# Designing an antibody Fv against a fungal DRBM protein

The target is a DRBM domain-containing protein from Agaricomycetes: MDSNHYRMQLNNYLQSRRELELDWRMSHEGPNHAPIWTAKAYIGEREYGAGRGTSQGAAKEAAAKVVLDNLKKNP

The starting Fv, with heavy (H:) and light (L:) chains each numbered sequentially: VH: QVQLQQPGAELVKPGASVKLSCKASGYTFTFYAMNWVKQRPGQGLEWIGNIKPRKGDTNYNERFKSKATLTVDTSSSTAYMQLSSLTSDDSAVYYCARTWLAKGPFAYWGQGTLVTVSA VL: EIVMTQAAPSVPVTPGESVSISCRSSKSLVSLLGISELYWFLQRPGQSPQLLIYRASYRASGVPDRFSGSGSGTAFTLRISRVEAEDVGVYYCLQGVDSQPTFGAGTKLELK

Predicted structure:
Amino acid sequence: MDSNHYRMQLNNYLQSRRELELDWRMSHEGPNHAPIWTAKAYIGEREYGAGRGTSQGAAKEAAAKVVLDNLKKNP
Amino acid sequence: QVQLQQPGAELVKPGASVKLSCKASGYTFTFYAMNWVKQRPGQGLEWIGNIKPRKGDTNYNERFKSKATLTVDTSSSTAYMQLSSLTSDDSAVYYCARTWLAKGPFAYWGQGTLVTVSA
Amino acid sequence: EIVMTQAAPSVPVTPGESVSISCRSSKSLVSLLGISELYWFLQRPGQSPQLLIYRASYRASGVPDRFSGSGSGTAFTLRISRVEAEDVGVYYCLQGVDSQPTFGAGTKLELK
């Protein structure tokens, strides 16, 4: 329901860093009428976030929040 | 470890073209953008542009759009820059430099290729 | 285009001194993540540039702790404490806040 627009925020940031390439890897499990989706976000060779949800969009939104948090950290 | 291998020098004539290479090793070539940077003798650094190897997407400094063409060969993990209609202003060292996420667009550098444009 | 200004073209130094190199930008370098995308490079004589500092204040791997970066927004400083002979070279700042990175003109650190 309430969206914090994490995918939009991530997309906006990546527009300022056009040399970075975000790669989404999607999977799902469970019955076809009630799948649970997993979204994994890769930048380069590293997974920068993952999320789960009842739709691809929800999974990506959850993953995008994790990616934004990780991009703010200094690893 | 990450290595970017460039030829040391190219001697070319005015009006000709040259294709500079940057052979990458120590990482998966298609995952990271490759940048090119110009440095005229005794002068500073200018960013030329970059290319994302997976799809070939390019982004150029407008000042170099008519001079430089960036390409890749993913099977050989090599980035190329073609410089056209060479003049003495194109005499410089040209570096390739790889992107690294938080460490910015120029985290790893090649040794540079000295291009000399001489009649 | 974001203009990067390094006001001092050169700084003479005696080994053991501490020095600061300034860099200013024509626009804020704070990204949408709230982080200043300012980078420092050293180019030693005859060598390729090497990354020293990323995101204004973080040292790259293998860079001694006598190098430190500070600043935010539009004004940045690279400080080198206890300068050694190997620190001689040209120091460049770079902005990476947009998809059109630009360098400062460089500041040459040279022995007196």

All structures and binding effects described here come from computational prediction, and none has been measured.

## CDR-H1 and the light-chain edge

Problem: H:F31 rests against target G44 and E45, while L:S31 grazes target Y13. What follows from changing F to K at position H:31 and S to D at position L:31?

Solution: The modelled interaction gets stronger, and this variant becomes the reference, the design that further changes build on and are compared with. Both positions keep their contacts, while H:T28 gains packing and hydrogen bonds with target E45. Lysine may suit that acidic neighbour, though either change could be responsible.

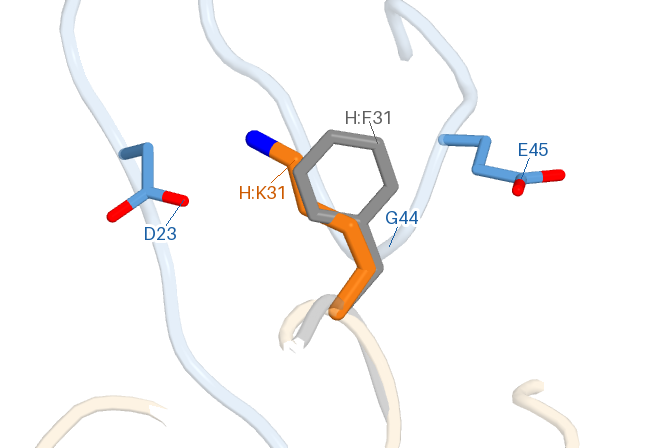
F to K at position H:31 near target D23, G44 and E45, with the old side chain gray, the new one orange and the target blue. Dashes in these pictures mark polar contacts in a single prediction; the text goes by what most predictions agree on, which may be fewer bonds.

Problem: H:A33 contacts target E19, and L:R55 hydrogen-bonds to the target L71 backbone while lying near positively charged target R17. How do A to D at position H:33 and R to I at position L:55 fare?

Solution: The modelled interaction gets much weaker, and no reliable binding arrangement emerges. Aspartate might repel target E19, and isoleucine cannot supply arginine's hydrogen bond.

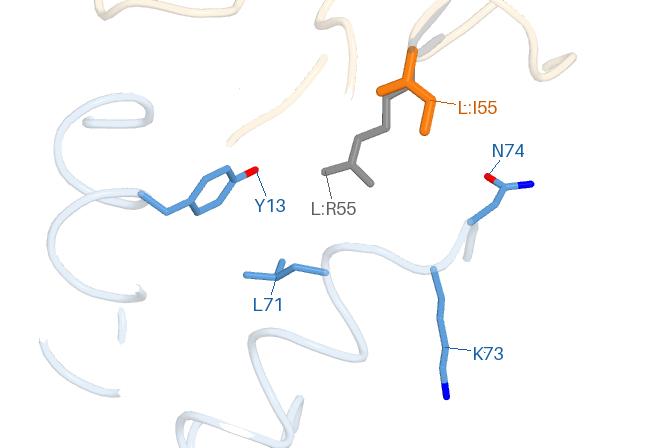
R to I at position L:55, overlaid on the reference pose, with target Y13, L71, K73 and N74.

Problem: L:E37 lightly touches target Y13 and R17. What does E to L at position L:37 do?

Solution: It weakens the modelled interaction. Leucine still grazes target R17, but H:L101 loses its packing against target Y48 and L71, despite gains elsewhere. Glutamate's charge may help accommodate the target arginine.

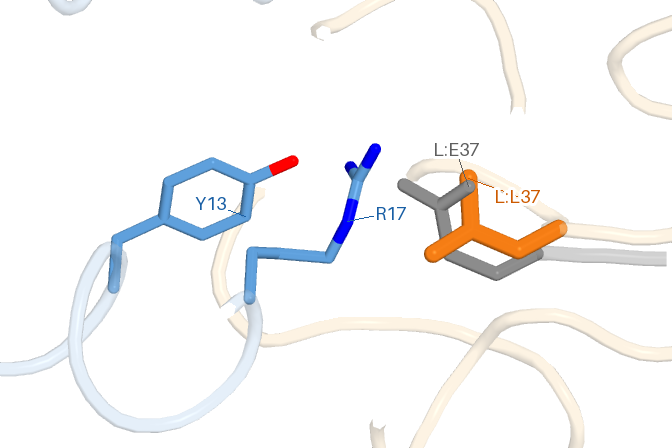
E to L at position L:37, beside target Y13 and R17.

## CDR-H3 and the surrounding loops

Problem: H:L101 lies against target L20, I43, Y48 and L71, and its backbone hydrogen-bonds to target R17. What happens with L to E at position H:101?

Solution: The modelled interaction is about the same, so the reference stays. Glutamate contacts target I43, R46 and Y48, while the H:A102 backbone bonds to target R17 and Y48. This rearrangement may offset the lost hydrophobic contacts.

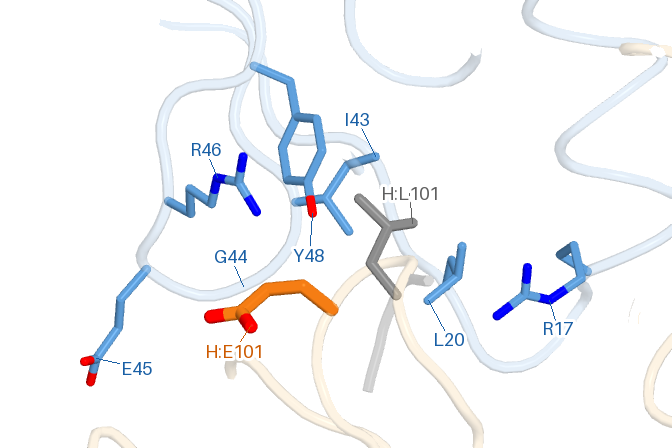
L to E at position H:101, with target R17, L20, I43, R46 and Y48.

Problem: H:T58 skims target R18, and L:L33 nestles against target Y13, L71 and K72. What comes of T to N at position H:58 with L to E at position L:33?

Solution: A much weaker modelled interaction results, with no dependable placement of the Fv. Putting a charge against a largely hydrophobic patch is a plausible cause, although that change is not tested alone.

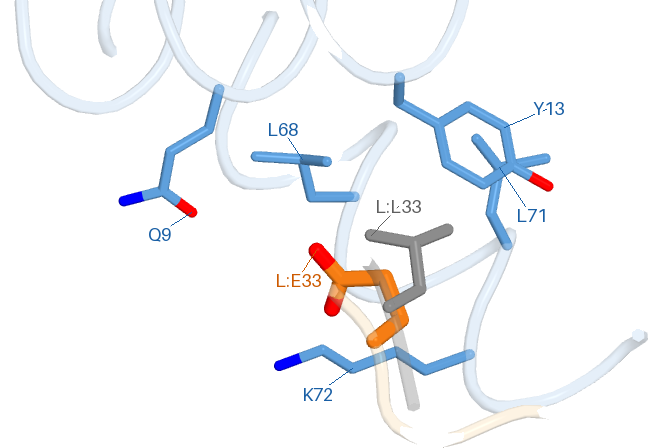
L to E at position L:33, with target Q9, Y13, L68, L71 and K72.

Problem: L:L32 contacts target N12. What if T to N at position H:58, beside target R18, is paired with L to Y at position L:32?

Solution: The modelled interaction gets weaker. Tyrosine still meets target N12, but H:N58 has no lasting contact. H:N59 loses its hydrogen bond to target R18, and L:I35 leaves target K72, so either change may disturb its neighbours.

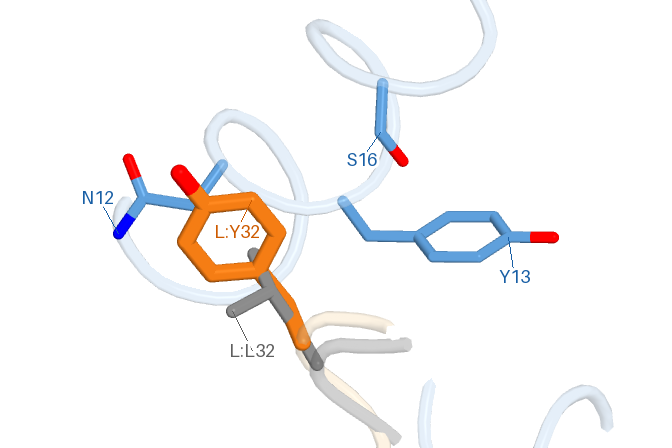
L to Y at position L:32, near target N12, Y13 and S16.

Problem: H:L101 still covers target L20, I43, Y48 and L71. What is the effect of L to T at position H:101?

Solution: The modelled interaction strengthens, making this variant the reference. Threonine only brushes the target, but H:A102 gains a backbone hydrogen bond to target R17 and packing against target L20. A smaller side chain may let the loop settle more favorably.

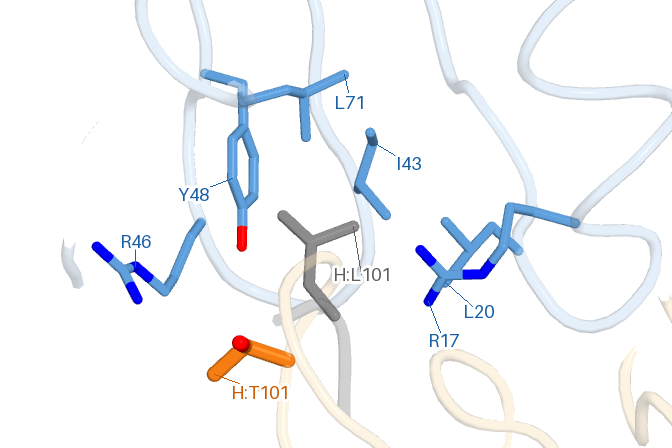
L to T at position H:101, among target R17, L20, I43, R46, Y48 and L71.

## Around CDR-L3 and CDR-L1

Problem: L:D98 just reaches target S16. How does D to T at position L:98 compare?

Solution: The modelled interaction holds about level, and the change is not kept. Threonine is equally peripheral. L:S99 loses hydrogen bonds to the target S16 and R18 backbones, and the contacts do not explain why this costs so little.

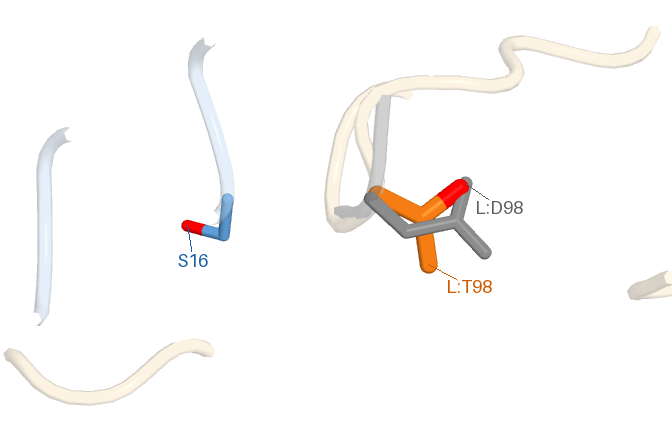
D to T at position L:98, beside target S16.

Problem: L:V30 has no persistent target contact. What does V to I at position L:30 do?

Solution: Little changes in the modelled interaction, and valine stays. Isoleucine also makes no lasting contact, which probably explains the tolerance.

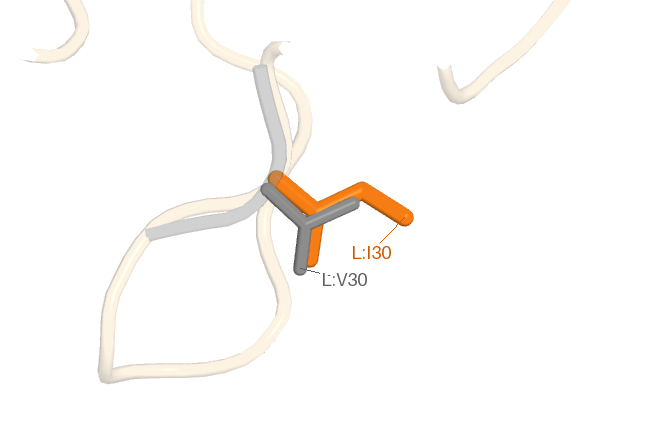
V to I at position L:30, with no target residue close enough to draw.

Problem: H:T101 brushes target R17, L20, R46 and Y48, while L:S99 hydrogen-bonds to the target S16 and R18 backbones. What follows from T to L at position H:101 and S to A at position L:99?

Solution: Together they weaken the modelled interaction. Leucine regains hydrophobic contacts, while H:A102 loses its hold on target R17 and L20. L:A99 keeps the bond between backbones but lacks serine's hydroxyl bonds. Undoing the earlier threonine gain could account for the decline, so serine's share is uncertain.

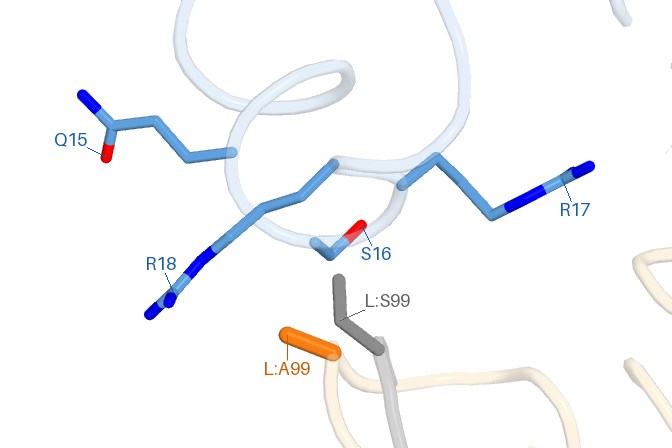
S to A at position L:99, alongside target Q15, S16, R17 and R18.

Problem: L:I35 leans on target K72. How does I to E at position L:35 fare?

Solution: The modelled interaction becomes much weaker. Glutamate still touches target K72 and hydrogen-bonds to target N74, but forms no salt bridge, and L:S99 loses hydrogen bonds. This site may prefer a nonpolar partner for the lysine's hydrocarbon stem.

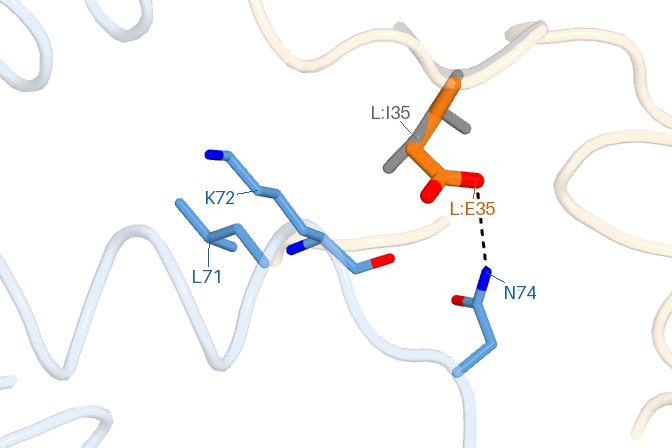
I to E at position L:35, with target L71, K72 and N74.

## Across the heavy-chain loops

Problem: H:T99 grazes target E19 and L20, while H:K103 hydrogen-bonds to target N70 and K73 and touches target L71. What happens with T to F at position H:99 and K to L at position H:103?

Solution: The modelled interaction weakens sharply. Phenylalanine finds no stable contact, leucine lies against target Y48, L71 and P75, and H:A102 loses its bond to target R17. Added bulk, the loss of lysine's hydrogen bonds, or both may be responsible.

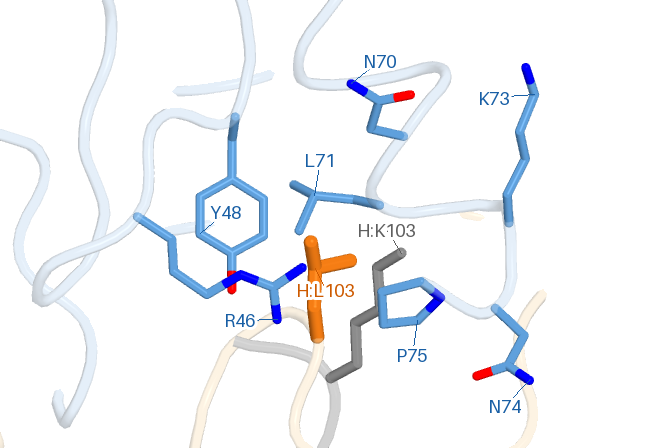
K to L at position H:103, near target Y48, N70, L71, K73 and P75.

Problem: H:R54 forms salt bridges with target E21 and D23. What results from R to Y at position H:54?

Solution: The modelled interaction is roughly unchanged, and the reference stands. Tyrosine makes no steady contact, but H:K52 gains a salt bridge with target E21, possibly compensating.

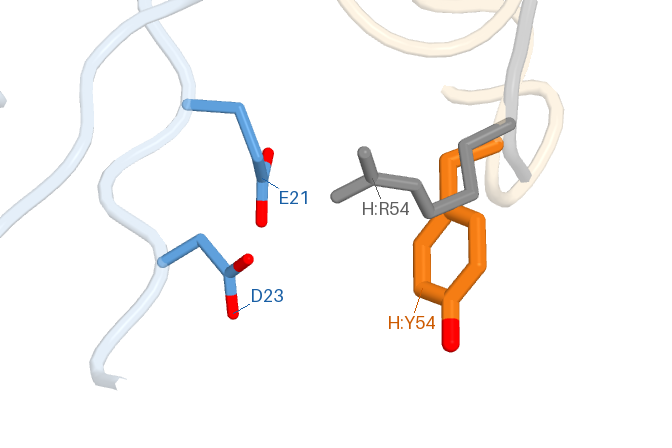
R to Y at position H:54, with target E21 and D23.

Problem: H:K31 contacts target G44 and E45. H:A102 sits against target L20, I43 and Y48, its backbone bonding to target R17 and Y48. What do K to F at position H:31 and A to G at position H:102 do?

Solution: They make the modelled interaction much weaker. Phenylalanine keeps lysine's packing, but H:T28 and H:Y32 each lose a contact with target E45. Glycine merely grazes target P75. Losing alanine's methyl group may loosen the loop, although the reversal at H:31 may also matter.

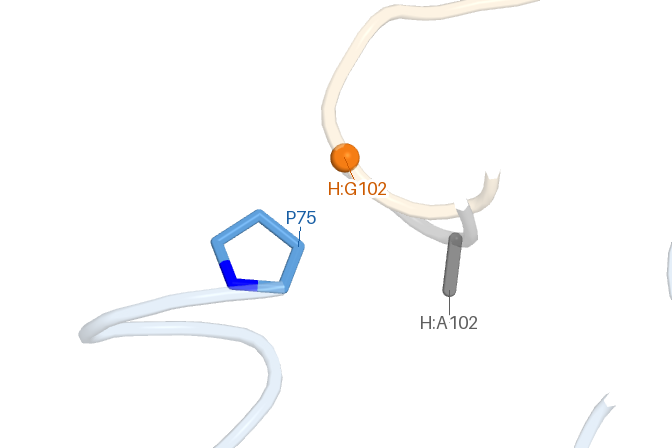
A to G at position H:102 near target P75, with the reference binder overlaid on the variant's pose.

Problem: H:N59 touches and hydrogen-bonds to target R18, and L:D98 skims target S16. How do N to L at position H:59 and D to S at position L:98 fare?

Solution: The modelled interaction gets weaker. Leucine scarcely reaches target R18, while serine remains peripheral. The missing amide hydrogen bond is a likely contributor, though the effects are not separated.

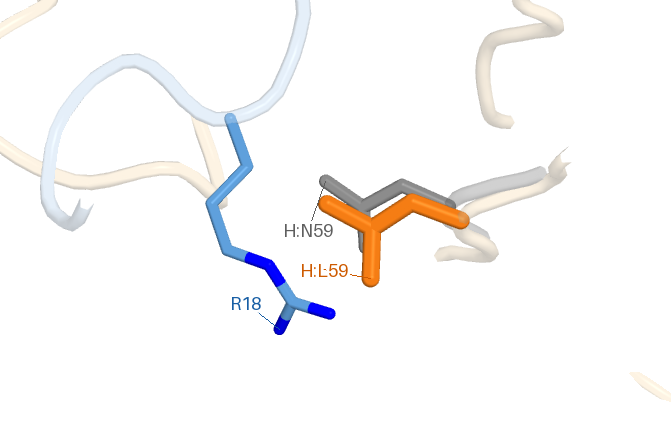
N to L at position H:59, beside target R18.

Problem: H:T99 makes only glancing contact with target E19 and L20. What does T to K at position H:99 do?

Solution: The modelled interaction is far weaker. Lysine forms a salt bridge with target E19 but also approaches target R17, which loses its hydrogen bond to H:A102. Repulsion and crowding probably outweigh the new charge pair.

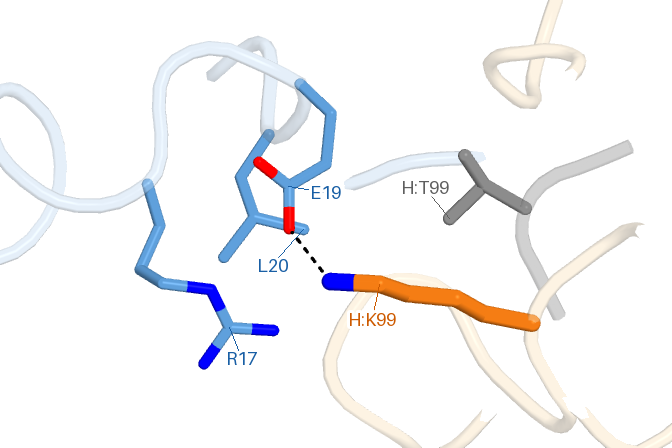
T to K at position H:99, with target R17, E19 and L20.

Problem: H:W100 has no consistent target contact, and L:D31 grazes target Y13. What follows from W to D at position H:100 and D to G at position L:31?

Solution: The modelled interaction gets stronger, and both changes enter the reference. The H:D100 and H:T101 backbones now bond to target R17 in place of H:A102, while L:G31 makes no lasting contact. A small acidic residue may suit the loop near this arginine, but neither change is isolated.

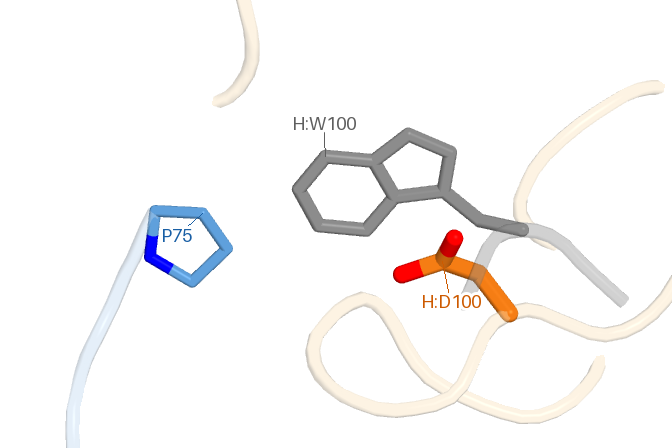
W to D at position H:100, with target P75.

Problem: H:A33 rests against target E19. What is the effect of A to Y at position H:33?

Solution: The modelled interaction weakens greatly. Tyrosine contacts target R18 and E19 and bonds to the target R18 backbone, while H:K52 loses that bond and its contact with target E19. The ring seems to displace a useful neighbour.

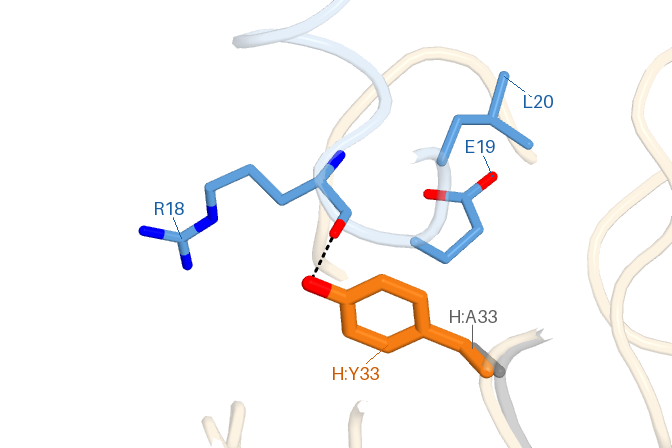
A to Y at position H:33, near target R18, E19 and L20.

## The whole interface

The best design has a much stronger modelled interaction than the start. Its net changes are F to K at position H:31, W to D at position H:100, L to T at position H:101 and S to G at position L:31.

Its sequence: VH: QVQLQQPGAELVKPGASVKLSCKASGYTFTKYAMNWVKQRPGQGLEWIGNIKPRKGDTNYNERFKSKATLTVDTSSSTAYMQLSSLTSDDSAVYYCARTDTAKGPFAYWGQGTLVTVSA VL: EIVMTQAAPSVPVTPGESVSISCRSSKSLVGLLGISELYWFLQRPGQSPQLLIYRASYRASGVPDRFSGSGSGTAFTLRISRVEAEDVGVYYCLQGVDSQPTFGAGTKLELK

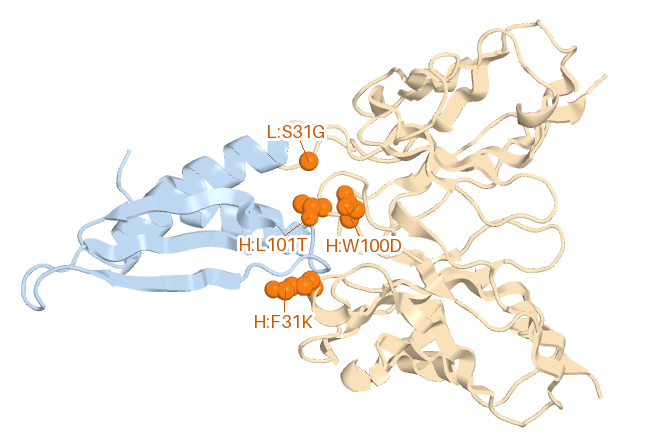
The final complex, with the target pale blue, the binder pale orange and side chains that differ from the start as orange spheres.

Along target S16 to E19, the predictions favor hydrogen bonding and compact side chains. The H:D100 and H:T101 backbones engage target R17, polar H:K52, H:N59 and L:S99 meet target R18, and small H:A33 and H:T99 fit against target E19. H:T28, H:K31 and H:Y32 surround target E45.

The predictions also favor nonpolar L:L33 and L:I35 at the patch formed by target Y13, L71 and K72, and support keeping L:E37 and, less directly, L:R55 and H:A102. They disfavor bulky or charged residues at H:33 and H:99, and acids at L:33 and L:35. On this target, a new contact is expected to help only if the surrounding loops can accommodate it.